# Reshaping a nanobody against RecX

The target was the regulatory protein RecX from a Tissierellia bacterium.

Target sequence: MIEKTEWTSKGVKITLQGEEYLIHTKAYLEANVCEGQEVDLDALLLRSGYYYGLEKAEGYLIRGLRTRKQLADYLLARDFVDPLESILDFLEEMGLINDLEYARVYYEQERRHRGSYAIIQRLRQRGVASAVLAKIEMQEDPKDVLEILLKKYSFWEDIDYKEEVKRKNFLLGRGFNHETINKAIKCAKNRKLEDKD

Starting nanobody, numbered sequentially along its chain: QVQLVESGGGLVQPGGSLRLSCVASGFTSSYTTQNWFRQAPGKEREFVAGVSIFSGGTYYADSVKGRFTVSRDDAKNTVYLQMNSLKPEDTGVYYCKRFYVQTYESLWGQGTQVTVSS

All structures and binding changes described here came from calculation, and none was checked by measurement.

## 1. Gly57Arg

We begin in CDR2 with Gly57Arg, which gave a predicted gain. The glycine had made no steady target contact, whereas arginine just reached the target's helical Glu85. Elsewhere, binder Tyr104 settled against target Gly49, while binder Asn35 lost its hydrogen bond to target Asp79 and binder Asp62 left target Lys69. A positive charge near an acid may have helped, though so light a contact explains little. This candidate became the parent sequence.

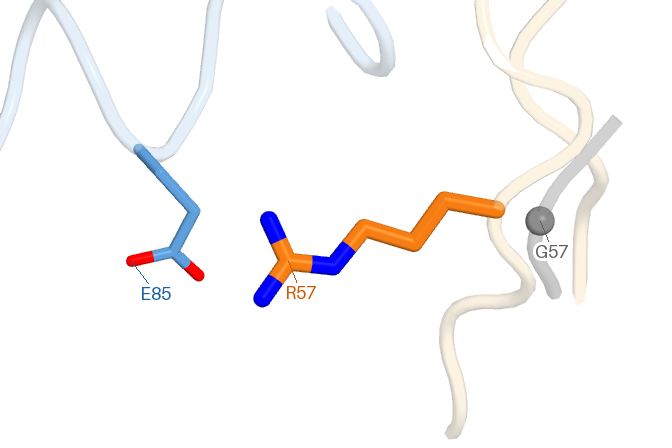
Gly57Arg beside target Glu85, with the old side chain in gray, the new one in orange and target residues in blue. Dashes in these pictures mark polar contacts in a single prediction; the text follows the consensus of the predictions, so the two can differ.

## 2. Ser52Tyr

With Ser52Tyr, also in CDR2, predicted affinity was far lower. The serine had hydrogen-bonded to Asp82 in a target loop, and the candidate could not be placed reliably on the target. Tyrosine has a hydroxyl too, but at the end of a large ring that probably did not fit.

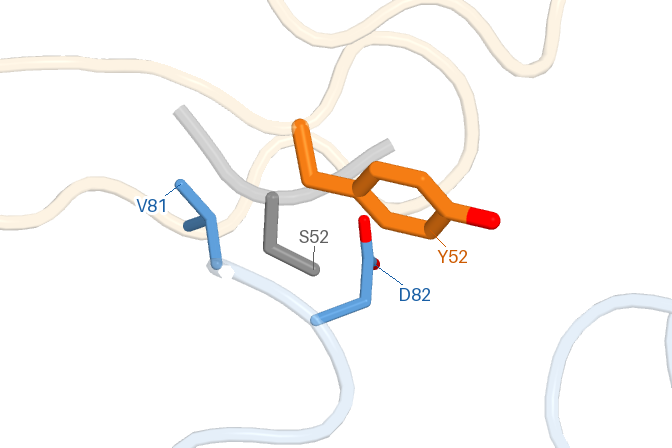
Ser52Tyr laid onto the earlier pose, with target Val81 and Asp82.

## 3. Phe54Leu/Tyr104Arg

The calculation strongly disfavored Phe54Leu/Tyr104Arg. In CDR2, Phe54 had rested against target Asp42, Leu45, Leu46 and Asp82. In CDR3, Tyr104 had lain against target Gly49, Tyr52 and Phe80 and hydrogen-bonded to the Gly49 backbone. No dependable pose emerged. A smaller side chain at 54 or a charge among aromatic rings at 104 could have been responsible.

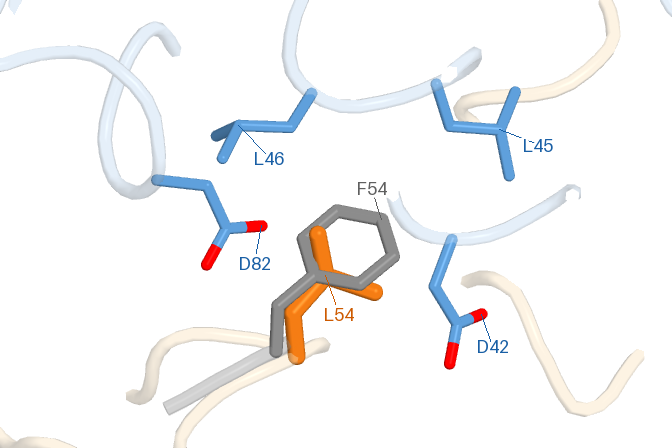
Phe54Leu with target Asp42, Leu45, Leu46 and Asp82.

## 4. Tyr59Lys/Lys97Arg

Tyr59Lys/Lys97Arg brought a large predicted loss and left the binding mode uncertain. Tyr59 in CDR2 had covered target Val81 and Leu84, a greasy patch that lysine should suit poorly. Lys97 in CDR3 had formed a salt bridge with target Asp79 and a hydrogen bond to the target's Ala77 backbone. Arginine kept the charge but changed its shape, so neither mutation could be cleared.

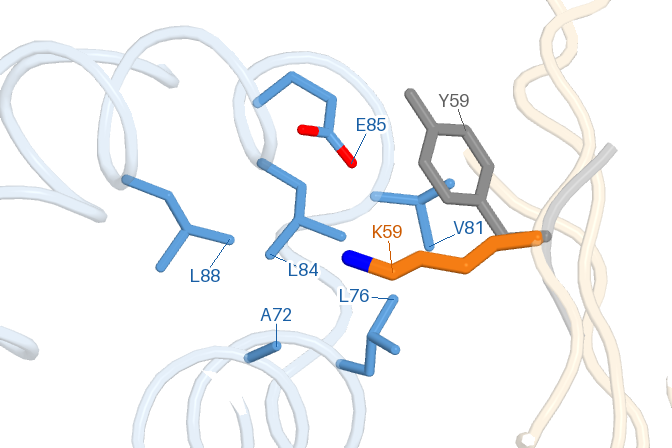
Tyr59Lys laid onto the earlier pose, near target Leu76, Val81, Leu84 and Glu85.

## 5. Tyr31Asn/Asn35Lys/Ser52His/Phe99Trp

Computed binding went down sharply with Tyr31Asn/Asn35Lys/Ser52His/Phe99Trp. Tyr31 in CDR1 had nestled against target Tyr21, Leu41 and Leu45 and hydrogen-bonded to Asp42, a span that asparagine is probably too short to cover. The other mutations enlarged binder residues facing the target's Asp79–Asp82 loop and may have crowded it. With no trustworthy pose, the blame could not be divided.

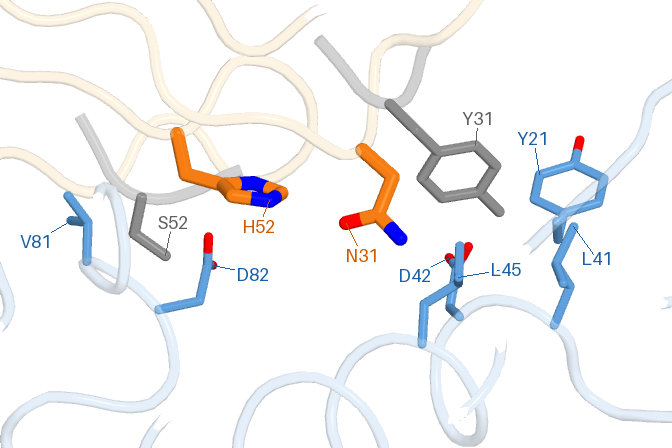
Tyr31Asn and Ser52His laid onto the earlier pose, with target Tyr21, Leu41, Asp42, Leu45, Val81 and Asp82.

## 6. Thr33Val/Val101Leu

For Thr33Val/Val101Leu, predicted affinity was higher. Thr33 in CDR1 had lacked a steady partner, but valine, with a methyl in place of the hydroxyl, packed against target Val81. In CDR3, Leu101 only grazed target Leu22 and Leu45, whereas Val101 had leaned on Leu45.

Around them, binder Asn35 regained its hydrogen bond to target Asp79, Arg57 formed a salt bridge with target Glu85, and Tyr59 reached target Leu76. Binder Phe54 and Tyr104 lost their packing on target Leu45 and Gly49, respectively. A better seat on the loop was a plausible explanation, though neither mutation was tried alone. Both entered the parent sequence.

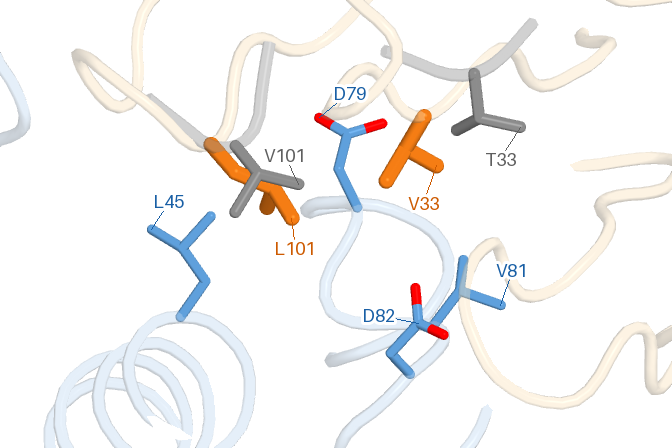
Val101Leu and Thr33Val with target Leu45, Asp79, Val81 and Asp82.

## 7. Tyr31Thr/Asn35Met/Ile53Ser/Phe99His

Tyr31Thr/Asn35Met/Ile53Ser/Phe99His was expected to hurt badly, and its placement was unresolved. Threonine removed the ring that had lain along the target's Leu41–Leu45 helix. Methionine could not reproduce asparagine's hydrogen bond to target Asp79, and histidine offered that acid a smaller, more polar ring. Ile53 in CDR2 had bonded to target Asp82 through its backbone, so serine's effect was harder to judge.

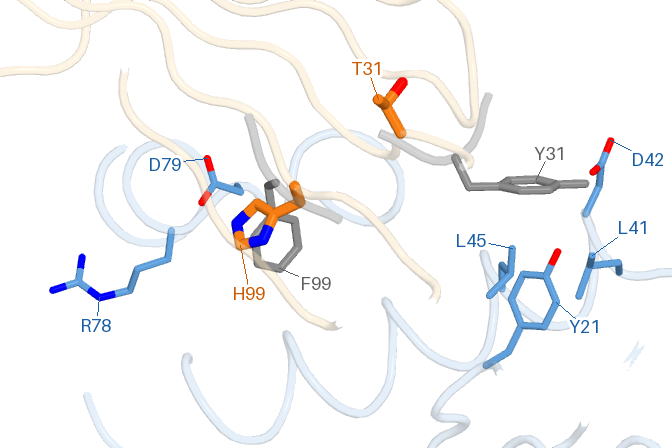
Tyr31Thr and Phe99His laid onto the earlier pose, with target Leu41, Asp42, Leu45 and Asp79.

## 8. Val51Asp/Phe54Leu/Ser55Tyr/Tyr104Ile

A steep predicted loss followed Val51Asp/Phe54Leu/Ser55Tyr/Tyr104Ile. In CDR2, Val51 and Ser55 had only brushed target Val81 and Asp82, respectively. Aspartate brought negative charge toward an acidic loop, tyrosine added bulk there, and the rings at binder positions 54 and 104 were both removed. Any of these might explain why no convincing complex was found.

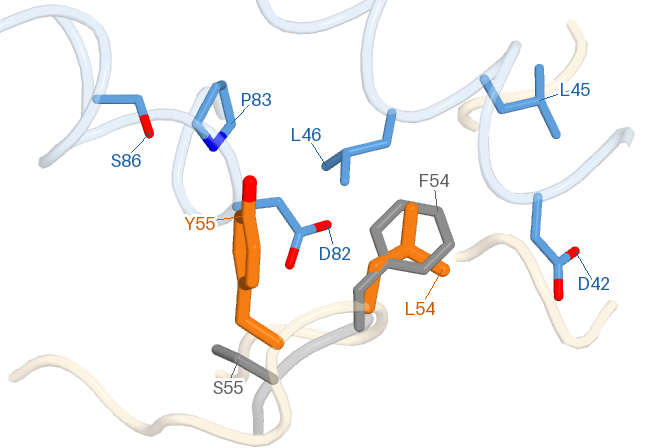
Phe54Leu and Ser55Tyr with target Asp42, Leu45, Leu46 and Asp82.

## 9. Ser52Lys/Phe99Lys

Ser52Lys/Phe99Lys was heavily disfavored by the calculation. You might expect lysines to suit target Asp82 and Asp79, yet no reliable pose appeared. Serine's short hydrogen bond and phenylalanine's flat packing surface had both given way to long, flexible chains, suggesting that opposite charge could not substitute for fit.

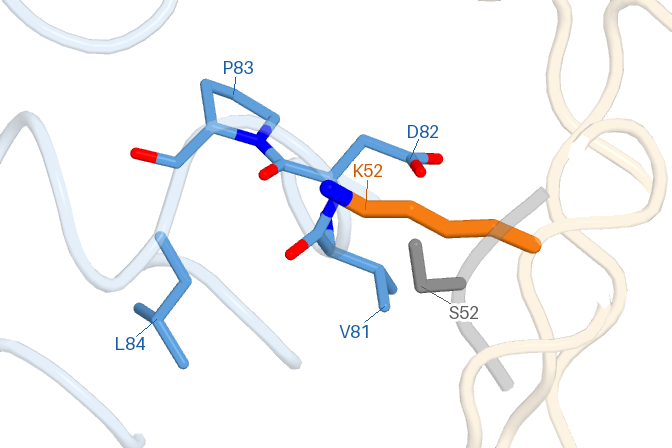
Ser52Lys laid onto the earlier pose, with target Val81, Asp82, Pro83 and Leu84.

## 10. Ser52Thr

Ser52Thr sent computed binding far down, and the pose became uncertain. Threonine kept a hydroxyl that could in principle bond to target Asp82, and added only a methyl. Together with the tyrosine result, this suggested a site with room for little more than serine.

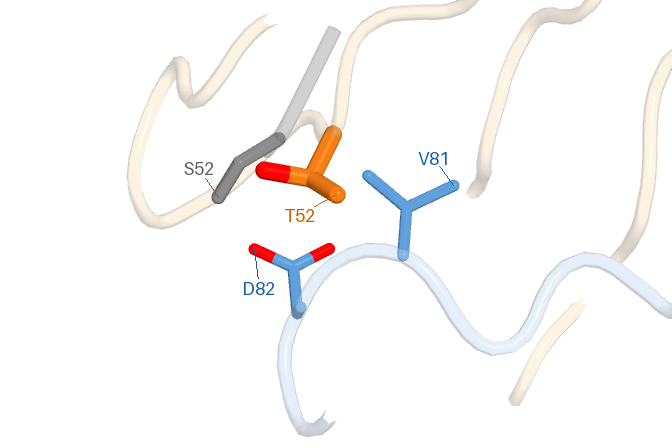
Ser52Thr laid onto the earlier pose, with target Val81 and Asp82.

## 11. Ser30Lys

Ser30Lys, in CDR1, left predicted affinity about the same. Serine had made no lasting contact, while lysine formed a salt bridge with target Asp42. Water competes for exposed charges, which may be why the pairing added so little. The parent sequence kept its serine.

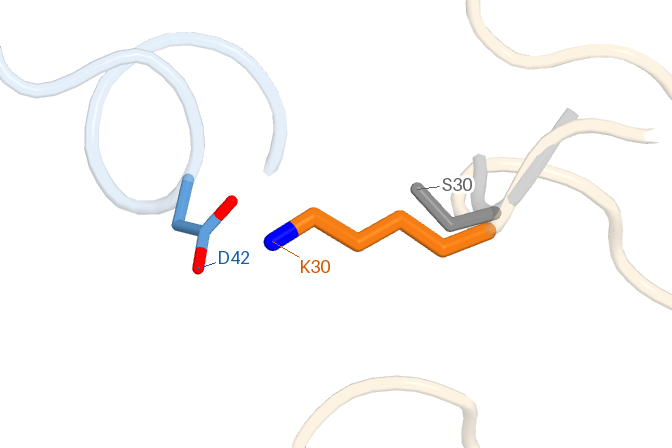
Ser30Lys with target Asp42.

## 12. Ser52Thr/Phe54Tyr

Predicted affinity was much lower with Ser52Thr/Phe54Tyr, and the complex was poorly defined. Tyrosine added a hydroxyl to the ring that had packed against target Asp42, Leu46 and Asp82. Since Ser52Thr alone had already caused a large predicted loss, we learned only that tyrosine did not rescue it.

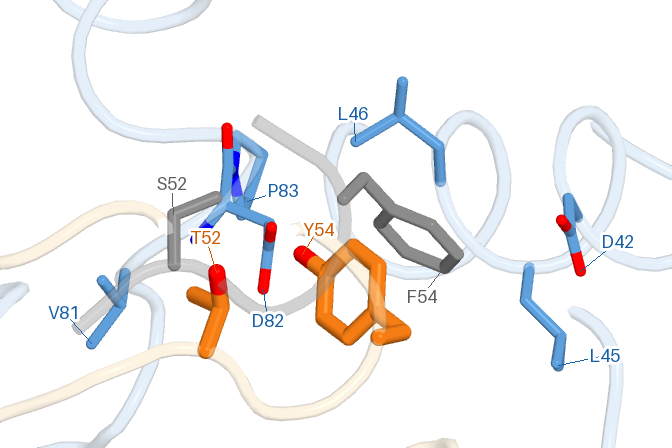
Phe54Tyr and Ser52Thr laid onto the earlier pose, with target Asp42, Leu45, Leu46, Val81 and Asp82.

## 13. Ser30Lys/Ile53Leu/Thr58Ile/Tyr104Gln

The calculation favored Ser30Lys/Ile53Leu/Thr58Ile/Tyr104Gln. Lys30 again paired with target Asp42. In CDR2, Leu53 lost the backbone hydrogen bond to target Asp82, and position 58 made no steady contact before or after. Gln104 gave up tyrosine's contacts with target Gly49 and Phe80, stayed against target Tyr52 and reached Leu22 on a target strand.

Because Ser30Lys alone had been neutral, the predicted gain probably involved the other mutations, but the contacts did not reveal which. All four were carried into the parent sequence.

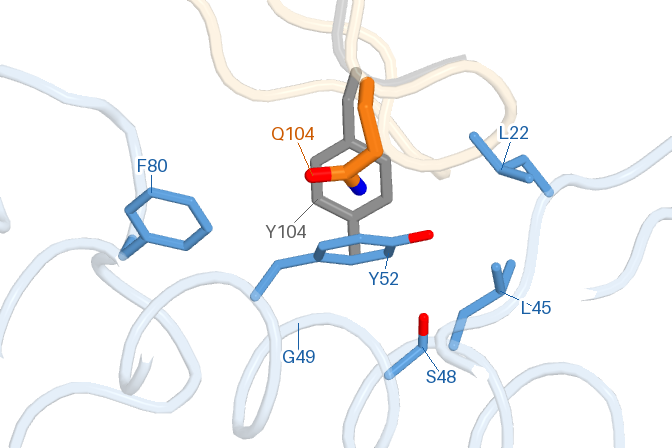
Tyr104Gln with target Leu22, Gly49, Tyr52 and Phe80.

## 14. Phe99Tyr

Computed binding was essentially unchanged by Phe99Tyr in CDR3. Tyrosine preserved the packing against target Asp79 and also reached target Phe80. The shared ring seemed to do the work, and the parent sequence retained phenylalanine.

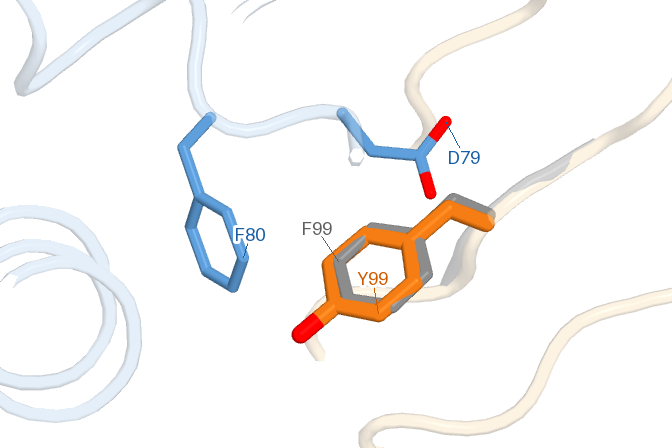
Phe99Tyr with target Asp79 and Phe80.

## 15. Tyr31Asp/Arg57Lys

Tyr31Asp/Arg57Lys produced a large predicted loss, with no credible pose. Aspartate removed the packing against target Leu41 and Leu45 and put a negative charge where tyrosine had hydrogen-bonded to Asp42. Lysine kept Arg57's charge but might not have matched its contacts with target Val81 and Glu85. Position 31 was the likelier culprit, though it was not tested alone.

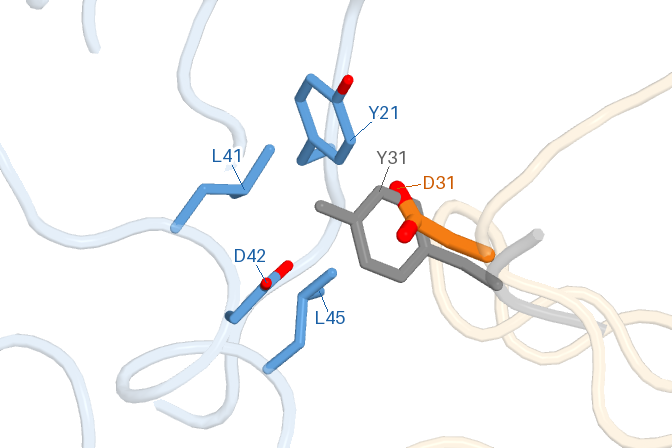
Tyr31Asp with target Tyr21, Leu41, Asp42 and Leu45.

## What the predictions favor

The best design was candidate 13, carrying Ser30Lys/Thr33Val/Ile53Leu/Gly57Arg/Thr58Ile/Val101Leu/Tyr104Gln. Its predicted affinity was far higher than at the start, and its interface was modelled with confidence.

Final sequence: QVQLVESGGGLVQPGGSLRLSCVASGFTSKYTVQNWFRQAPGKEREFVAGVSLFSGRIYYADSVKGRFTVSRDDAKNTVYLQMNSLKPEDTGVYYCKRFYLQTQESLWGQGTQVTVSS

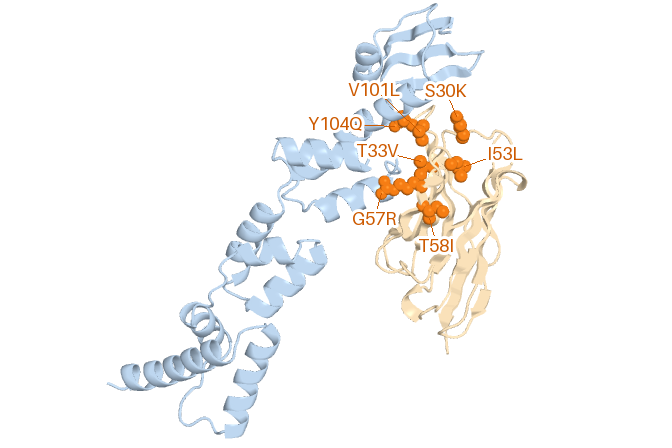
The whole final complex, with the target in pale blue, the binder in pale orange and side chains that differ from the start as orange spheres.

The predictions favored a close fit around the target's Asp79–Asp82 loop. Target Asp79 took a salt bridge from binder Lys97, a hydrogen bond from Asn35 and packing from an aromatic ring at 99. Target Val81 was covered by binder Val33, Arg57 and Tyr59, with the arginine also pairing with target Glu85. Target Asp82 accepted hydrogen bonds from the binder's small Ser52 and Ser55.

On the target's Leu41–Leu45 helix, the favored designs kept binder Tyr31 and Phe54, although replacements were only tried alongside other mutations. Along the target strand, binder Gln102 made a backbone hydrogen bond with Leu22, and nearby position 104 did not need a ring.

The clearest thing to avoid was a larger residue at binder position 52, even threonine. Combinations that removed the rings at 31, 54, 59 or 99, or brought acids toward the target's acids, were also disfavored. An extra contact, even a salt bridge, did not guarantee a predicted gain.